The target is the RNA-binding protein KhpA: MAEHKDKEFVETIVQAIVSHPEDVKVERTVDEMGVLLTLHINQADMGYVIGRQGQTARSIRTLLKIVGAKNNARVNLKIYEPEGSMRPPRREDRREDTDTSVVDDLKI

The starting binder is an antibody Fv, numbered sequentially along each chain: VH: QVQLVQSGAEVKKPGASVKVSCKASGYTFTEYPMHWVRQAPGQGLEWMGYIDPEDGETKYNEKFRGKATMTSDTSASTAYMELSSLRSDDTAVYYCARGEYEDWVFFYWGQGTTVTVSS VL: DIVMTQSPSTLSASVGDRVTITCKASQDVLIALAWYQQKPGKAPKLLISDAKFLQSGVPSRFSGSGSGTEFTLTISSLQPDDFATYFCQQYLELPPTFGQGTKLEIK

In silico complex, binder last:
Amino acid sequence: MAEHKDKEFVETIVQAIVSHPEDVKVERTVDEMGVLLTLHINQADMGYVIGRQGQTARSIRTLLKIVGAKNNARVNLKIYEPEGSMRPPRREDRREDTDTSVVDDLKI
Amino acid sequence: QVQLVQSGAEVKKPGASVKVSCKASGYTFTEYPMHWVRQAPGQGLEWMGYIDPEDGETKYNEKFRGKATMTSDTSASTAYMELSSLRSDDTAVYYCARGEYEDWVFFYWGQGTTVTVSS
Amino acid sequence: DIVMTQSPSTLSASVGDRVTITCKASQDVLIALAWYQQKPGKAPKLLISDAKFLQSGVPSRFSGSGSGTEFTLTISSLQPDDFATYFCQQYLELPPTFGQGTKLEIK
Repeated sequence: MAEHKDKEFVETIVQAIVSHPEDVKVERTVDEMGVLLTLHINQADMGYVIGRQGQTARSIRTLLKIVGAKNNARVNLKIYEPEGSMRPPRREDRREDTDTSVVDDLKI
Repeated sequence: QVQLVQSGAEVKKPGASVKVSCKASGYTFTEYPMHWVRQAPGQGLEWMGYIDPEDGETKYNEKFRGKATMTSDTSASTAYMELSSLRSDDTAVYYCARGEYEDWVFFYWGQGTTVTVSS
Repeated sequence: DIVMTQSPSTLSASVGDRVTITCKASQDVLIALAWYQQKPGKAPKLLISDAKFLQSGVPSRFSGSGSGTEFTLTISSLQPDDFATYFCQQYLELPPTFGQGTKLEIK
């Protein structure tokens, strides 16, 4: 019965884009920094949620901050990454971090 | 409680390099990227880049590409930033800072390391 | 890069005054704006994030407002501890960028 629009938003978005929506779980905690949503997903789906150069995760965060603000809450997202697991923002090959000289598919 | 403790002030000549350290405590070092921010005398703040201690991934502000090199030692919970080919306009205070991984609002700051480059 | 422009650059005020500092972004940053306070010889201290949310331990006389390209930091009744330099920062797009600062002085 507790209605947490921020948690429901993340669950809805992430479940829509992953291959294992049944494994999506969001833990919600509140501290002095505001609301923290900790997102757990199937490791095979990490790439879909993080996206290239982290762009998908950053977009979700941007939208989440707006959702939070409409409900007078500062909301942060943490994507849970088990130690030694698949690397979330693994760009396909990088000679260096953001080689933007000719092709700029690495931003920031 | 989170604490970021930086190495002491440095005085360098042009052309030298300097390596600033930032030792973290009070949290799991590998869970959060470490950011570096500079402040030239009488100037505002500039984000320089970050290192993710979990996998060593770095991202640099284009202004500092080739000038700064960010590394970390997870066994020592310490982040490093090396500045190469120092010039007088590299004189500044350099901060390490931490926020949430994808939220570049900085909740925790080191005390700052003054690097002075003079002939 | 998104350019953040603060005004005024320097502000002189007395204890008890209401002061307002503005920050303009060269592009829409939605609500992704923070305010920092910095005292001489000290690291910046985060006061406000997401345009309006006070950090824990920040006095309620501080408030933030705005969205899009124009933001304000207001101190409702200035205290001696509030004389410092204030910076805004956007974090919608990388690199995150800061305003040039507003120095708040006694008088």

The light chain meets a KhpA helix at Lys65, Ile66 and Ala69, along with the loop from Asn72 to Arg74. Heavy-chain Phe107 rests on target Met33 in another loop. All structures and binding outcomes here are computed predictions, not measurements.

## Trial 1: Two charges

Is heavy-chain E57I with light-chain K52T an upgrade on the start? No, it is a large predicted downgrade. Heavy-chain Glu57 originally forms a salt bridge with target Arg91, and light-chain Lys52 hydrogen-bonds to target Asn72. Losing these may matter, but the variant cannot be placed reliably.

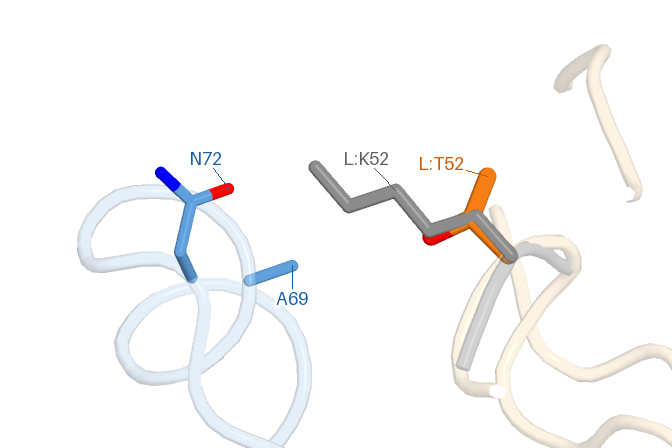
Light-chain K52T is overlaid on the earlier pose near target Ala69 and Asn72, with the old side chain gray, the new orange and target residues blue. These views use one predicted model apiece and draw its polar contacts as dashes; the description keeps to bonds found in a majority of the models.

## Trial 2: Two tryptophans

True or false: heavy-chain Y50W and V105W would favor binding. False; predicted binding is about unchanged. Heavy-chain position 50 makes no stable contact either way, while Trp105 gains packing against target Lys65. The pose shifts, and heavy-chain Glu102 pairs with target Arg61 but approaches target Glu81, so attraction and repulsion may cancel.

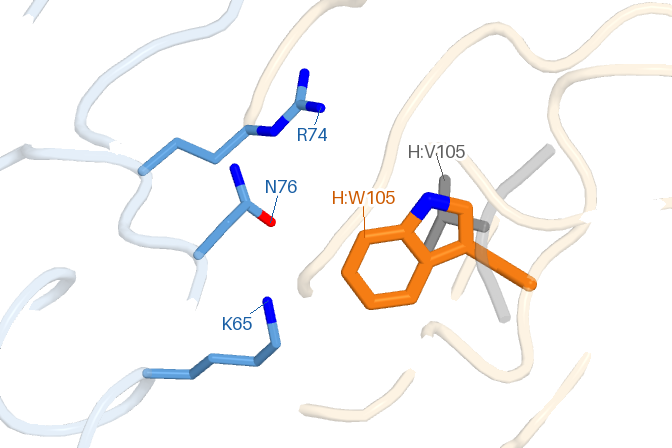
Heavy-chain V105W is shown with target Lys65, Arg74 and Asn76.

## Trial 3: Light-chain 50 and 92

How do light-chain D50Y and L92Q affect the favorability of binding? It is predicted to fall sharply, with no dependable pose. Light-chain Asp50 bridges target Lys65 and Arg74, which neutral tyrosine cannot do, whereas light-chain Leu92 only grazes target Arg58 and Thr62. The lost charge is the likelier cause.

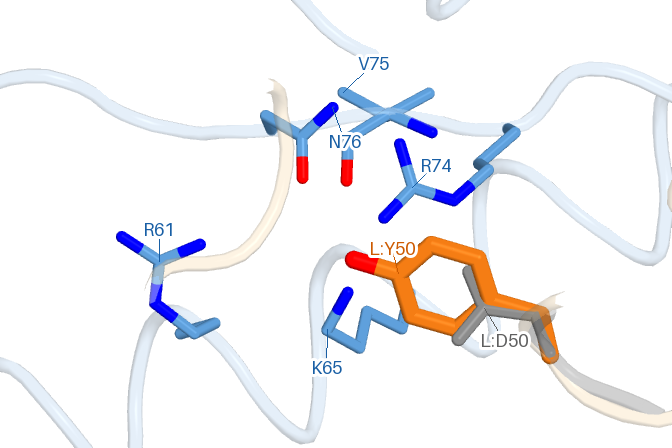
Light-chain D50Y is overlaid on the earlier pose near target Lys65 and Arg74.

## Trial 4: Light-chain 31 and 50

True or false: with light-chain I31T and D50Y, binding falls below the current lead's. True; it is predicted to be far weaker, and the pose is uncertain. Threonine offers less hydrophobic surface where isoleucine rests on target Lys65 and Ile66. Suspicion again falls on D50Y, though neither trial isolates it.

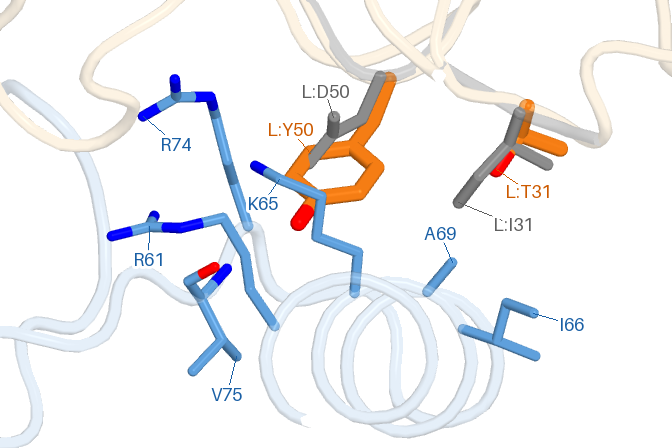
Light-chain I31T and D50Y are overlaid on the earlier pose near target Lys65, Ile66 and Arg74.

## Trial 5: More positive charge

Should you prioritize heavy-chain E54K and W104Y with light-chain E93R? There is no particular reason; predicted binding holds level. None of the original residues contacts KhpA steadily. In a shifted pose, heavy-chain Lys54 pairs with target Glu81 but nears target Arg87, possibly offsetting the gain. The other two remain unengaged.

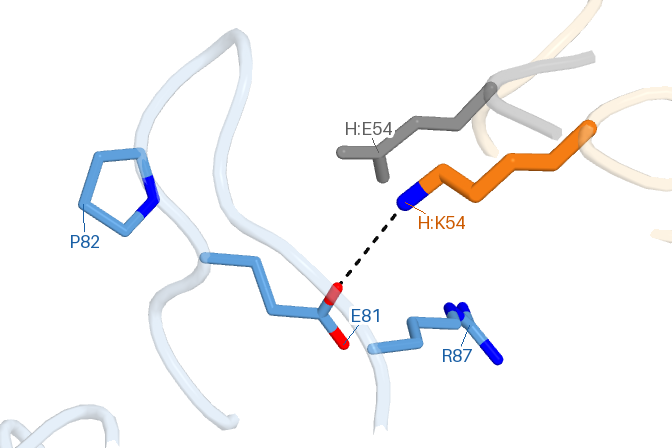
Heavy-chain E54K is shown with target Glu81, Pro82 and Arg87.

## Trial 6: Arginine and phenylalanine

Is heavy-chain Y32R with light-chain L92F an upgrade? No, it is a predicted downgrade. Heavy-chain Tyr32 has no stable contact, and light-chain Leu92 merely brushes target Arg58 and Thr62. With no reliable new pose, the contacts leave this loss unexplained.

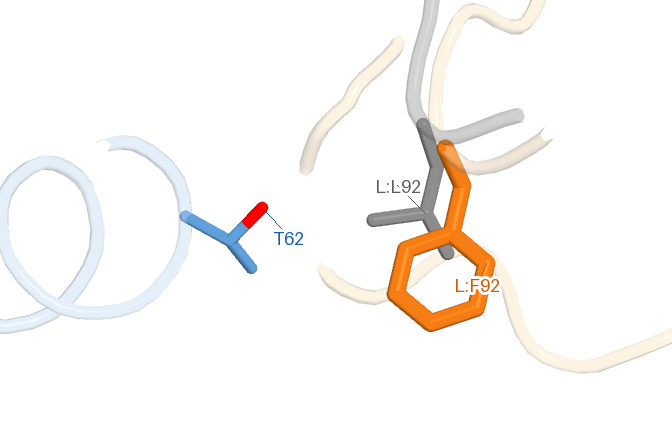
Light-chain L92F is shown with target Thr62.

## Trial 7: Conservative substitutions

True or false: heavy-chain Y32F and E100D would favor binding. True, by prediction, and this becomes the current lead. Without its hydroxyl, heavy-chain residue 32 settles against hydrophobic target Met33. Heavy-chain Glu100 only skims that methionine, but the shorter aspartate packs against it, forms a salt bridge with target Arg74 and hydrogen-bonds to target Asn76.

As the pose shifts, heavy-chain Tyr101 gains a backbone hydrogen bond to target Asn76, and heavy-chain Tyr108 bonds to target Glu32. Either substitution could be responsible.

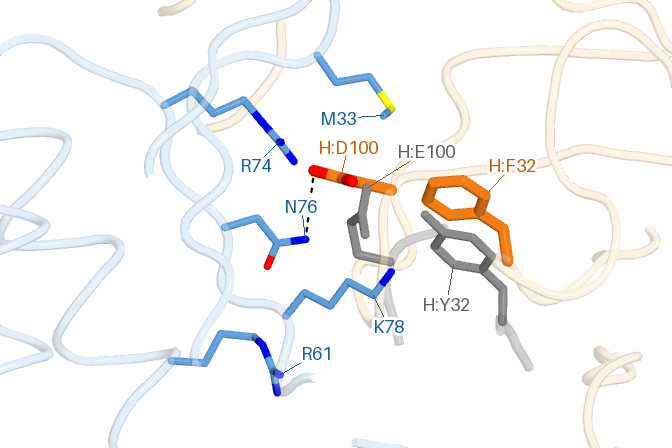
Heavy-chain E100D and Y32F are shown with target Met33, Arg74 and Asn76.

## Trial 8: Along CDR-H3

How do heavy-chain G99M, D100N and E102M affect binding? It becomes less favorable in the prediction. Heavy-chain Asn100 keeps target Met33 but loses the bonds to Arg74 and Asn76. The pose shifts, and heavy-chain Phe32 loses its packing. The new methionines brush target Lys107 and rest on Arg61 and Ile108, apparently too little to compensate.

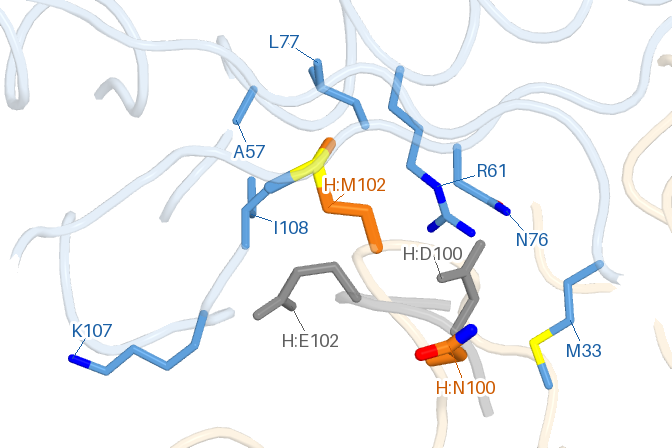
Heavy-chain E102M and D100N are shown with target Met33, Arg61, Asn76 and Ile108.

## Trial 9: Lysine and leucine

True or false: with heavy-chain E102K and light-chain A32L, the binder no longer matches the current lead. False; it is predicted to bind better, and both substitutions carry forward. Light-chain Leu32 reaches target Lys65, which alanine does not, and light-chain Asp50 regains packing there. Heavy-chain residue 102 lies against target Arg61 with either charge. The added packing plausibly helps, though it is not tested alone.

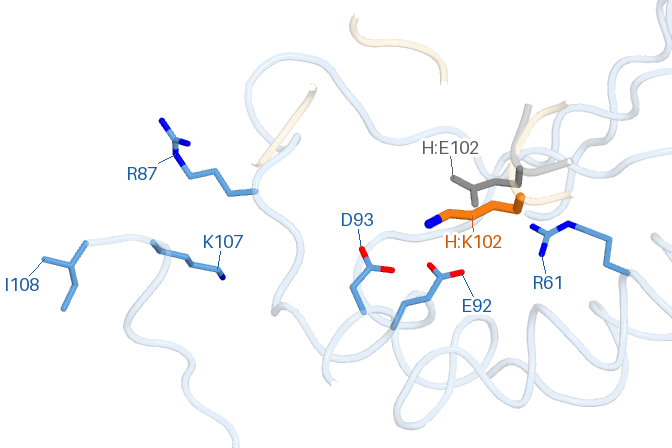
Heavy-chain E102K is shown with target Arg61, Arg87, Glu92 and Asp93.

## Trial 10: Two reversions and a serine

Should you prioritize heavy-chain F32Y and K102E with light-chain L32S? No; predicted binding falls. Heavy-chain Tyr32 and light-chain Ser32 now only graze target Met33 and Lys65, respectively. Heavy-chain Glu102 gains a salt bridge to target Arg87, but the looser packing seems to outweigh it.

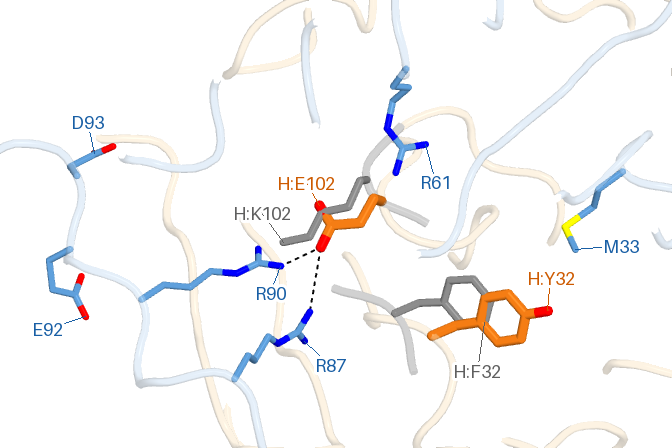
Heavy-chain K102E and F32Y are shown with target Met33, Arg61 and Arg87.

## Trial 11: Small polar side chains

Is heavy-chain D100S with light-chain I31N and F53S an upgrade? No, it is a steep predicted downgrade, without a trustworthy pose. Heavy-chain position 100 loses the charge that pairs with target Arg74. The light chain gives up an isoleucine against target Lys65 and a ring spanning target Ala69, Asn72, Ala73 and Arg74. Any of these could contribute.

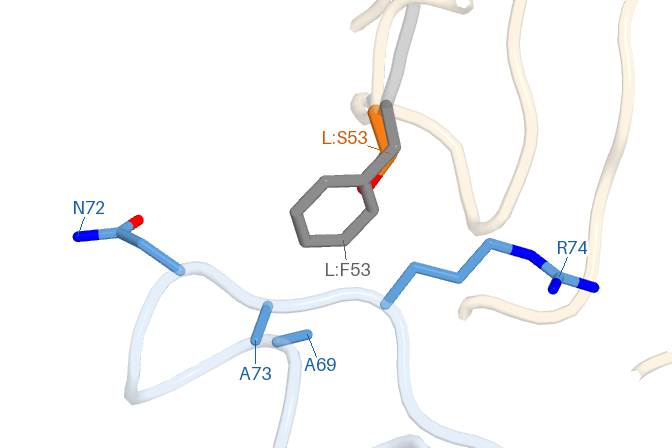
Light-chain F53S is overlaid on the earlier pose near target Ala69, Asn72, Ala73 and Arg74.

## Trial 12: Isoleucine and aspartate

True or false: heavy-chain R98I with light-chain S49D would favor binding. False; the pair is predicted to disfavor it. Light-chain residue 49 trades a hydrogen bond to target Arg74 for a salt bridge. However, heavy-chain residue 98 loses its faint contact with target Met33, and heavy-chain Phe32 and Asp100 stop packing there as the pose shifts. That probably costs more than the bridge returns.

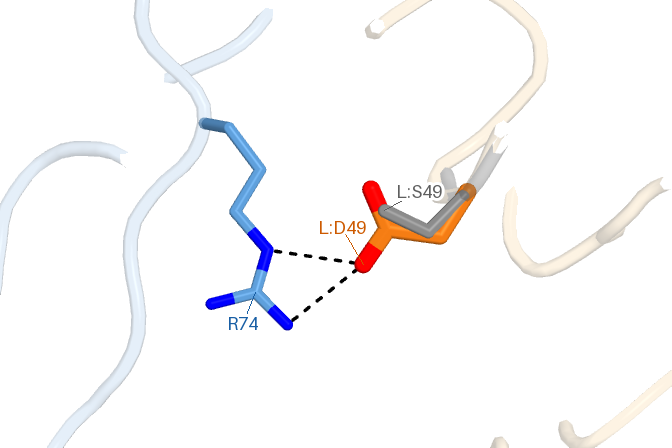
Light-chain S49D is shown near target Arg74, with the old binder overlaid on the new pose.

## Trial 13: Asparagine and valine

How do heavy-chain D100N and light-chain S49V affect the favorability of binding? It is predicted to drop. Neutral asparagine loses the salt bridge to target Arg74, and valine packs there without serine's hydrogen bond. Heavy-chain Asp103 also loses its bridge to that arginine in the shifted pose. A new hydrogen bond from light-chain Gln55 seems an insufficient replacement.

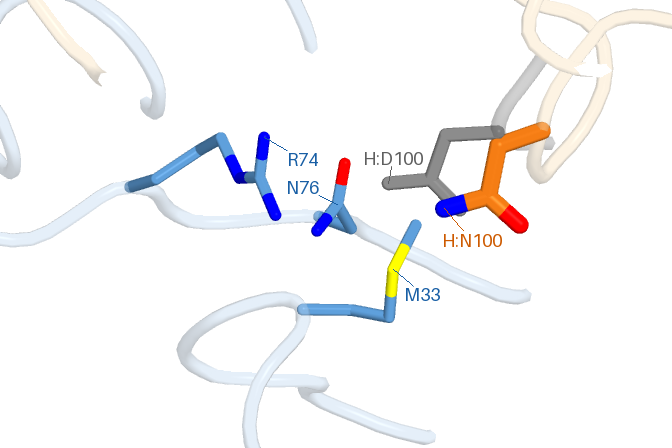
Heavy-chain D100N is shown with target Met33, Arg74 and Asn76.

## Trial 14: Two hydrophobic side chains

True or false: with heavy-chain D100L and light-chain K52V, binding falls below the current lead's. False; it is predicted to be about as good, and the current lead stays. Leucine keeps only the packing on target Met33, while valine loses lysine's contacts with target Ala69. The pose shifts, letting heavy-chain Glu54 and Asp55 pair with target Arg87. These bridges may compensate, suggesting that heavy-chain Asp100 is replaceable in some settings.

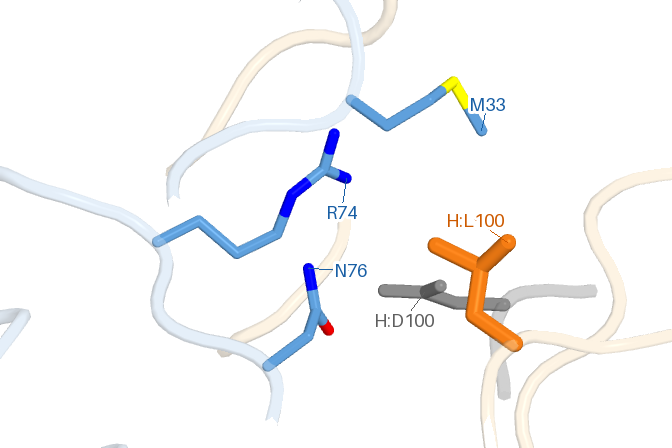
Heavy-chain D100L is shown with target Met33, Arg74 and Asn76.

## Trial 15: Across the heavy-chain loops

Should you prioritize heavy-chain P33W, E54K and W104Y? Yes; predicted binding rises, making this the current lead. The contacts do not explain why. Heavy-chain positions 33 and 54 have no stable target contact before or after, position 104 still only brushes target Arg58, and light-chain Ile31 loses its packing on target Lys65.

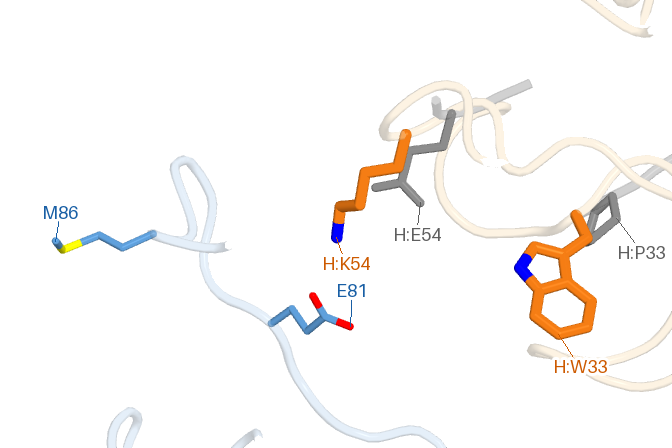
Heavy-chain E54K and P33W are shown with target Glu81 and Met86.

## Trial 16: Two asparagines

Are light-chain L30N and F53N an upgrade? No, they are a large predicted downgrade. Light-chain Asn30 packs more closely on target Ile66 than leucine does, but Asn53 scarcely reaches the loop that phenylalanine covers. The pose shifts, breaking the bonds from light-chain Ser49 to target Arg74 and from light-chain Asp50 to target Lys65. The missing ring is the likelier cause.

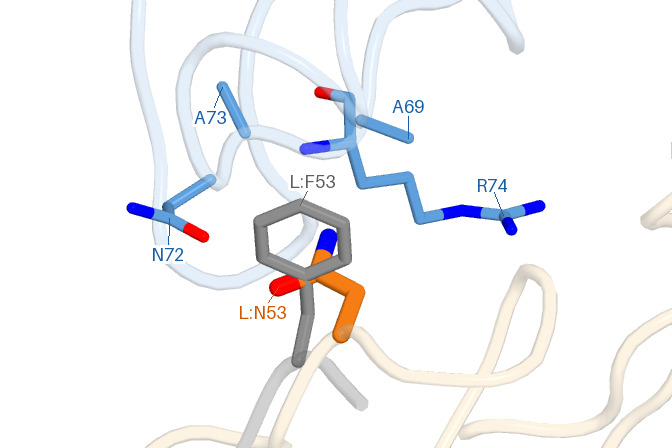
Light-chain F53N is shown with target Ala69, Asn72, Ala73 and Arg74.

## What KhpA wants from a binder

The best design comes from trial 15 and is predicted to bind far better than the start: VH: QVQLVQSGAEVKKPGASVKVSCKASGYTFTEFWMHWVRQAPGQGLEWMGYIDPKDGETKYNEKFRGKATMTSDTSASTAYMELSSLRSDDTAVYYCARGDYKDYVFFYWGQGTTVTVSS VL: DIVMTQSPSTLSASVGDRVTITCKASQDVLILLAWYQQKPGKAPKLLISDAKFLQSGVPSRFSGSGSGTEFTLTISSLQPDDFATYFCQQYLELPPTFGQGTKLEIK

It carries heavy-chain Y32F, P33W, E54K, E100D, E102K and W104Y, plus light-chain A32L, and its interface is modelled with confidence.

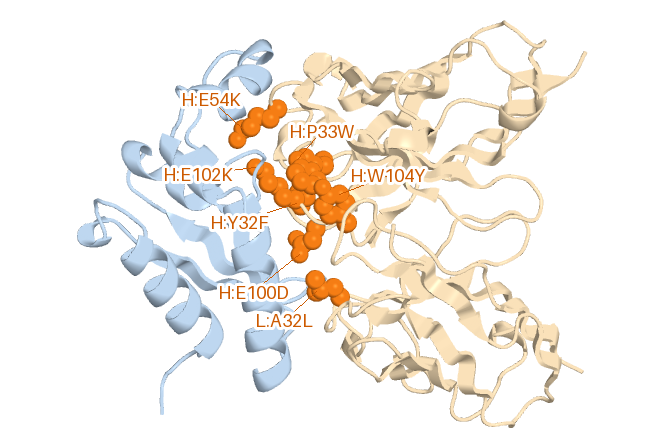
The final complex shows the target in pale blue and the binder in pale orange, with side chains that differ from the start as orange spheres.

The predictions favor well-placed acids facing target Lys65 and Arg74. Light-chain Asp50 and heavy-chain Asp103 pair with both, while heavy-chain Asp100 and the hydroxyl of light-chain Ser49 also hold the arginine. Heavy-chain Tyr101 adds a backbone hydrogen bond to the target strand at Asn76.

Around these bonds, the predictions favor hydrophobic packing: light-chain Phe53 over target Ala69 and the adjoining loop, light-chain Leu32 along target Lys65, and heavy-chain Phe32 and Phe107 against target Met33.

Because substitutions always come in groups here, individual roles remain inferences. Still, the predictions argue against tyrosine at light-chain 50, small polar residues at light-chain 32 or 53, asparagine or serine at heavy-chain 100, and new salt bridges gained at the expense of the packing around target Met33.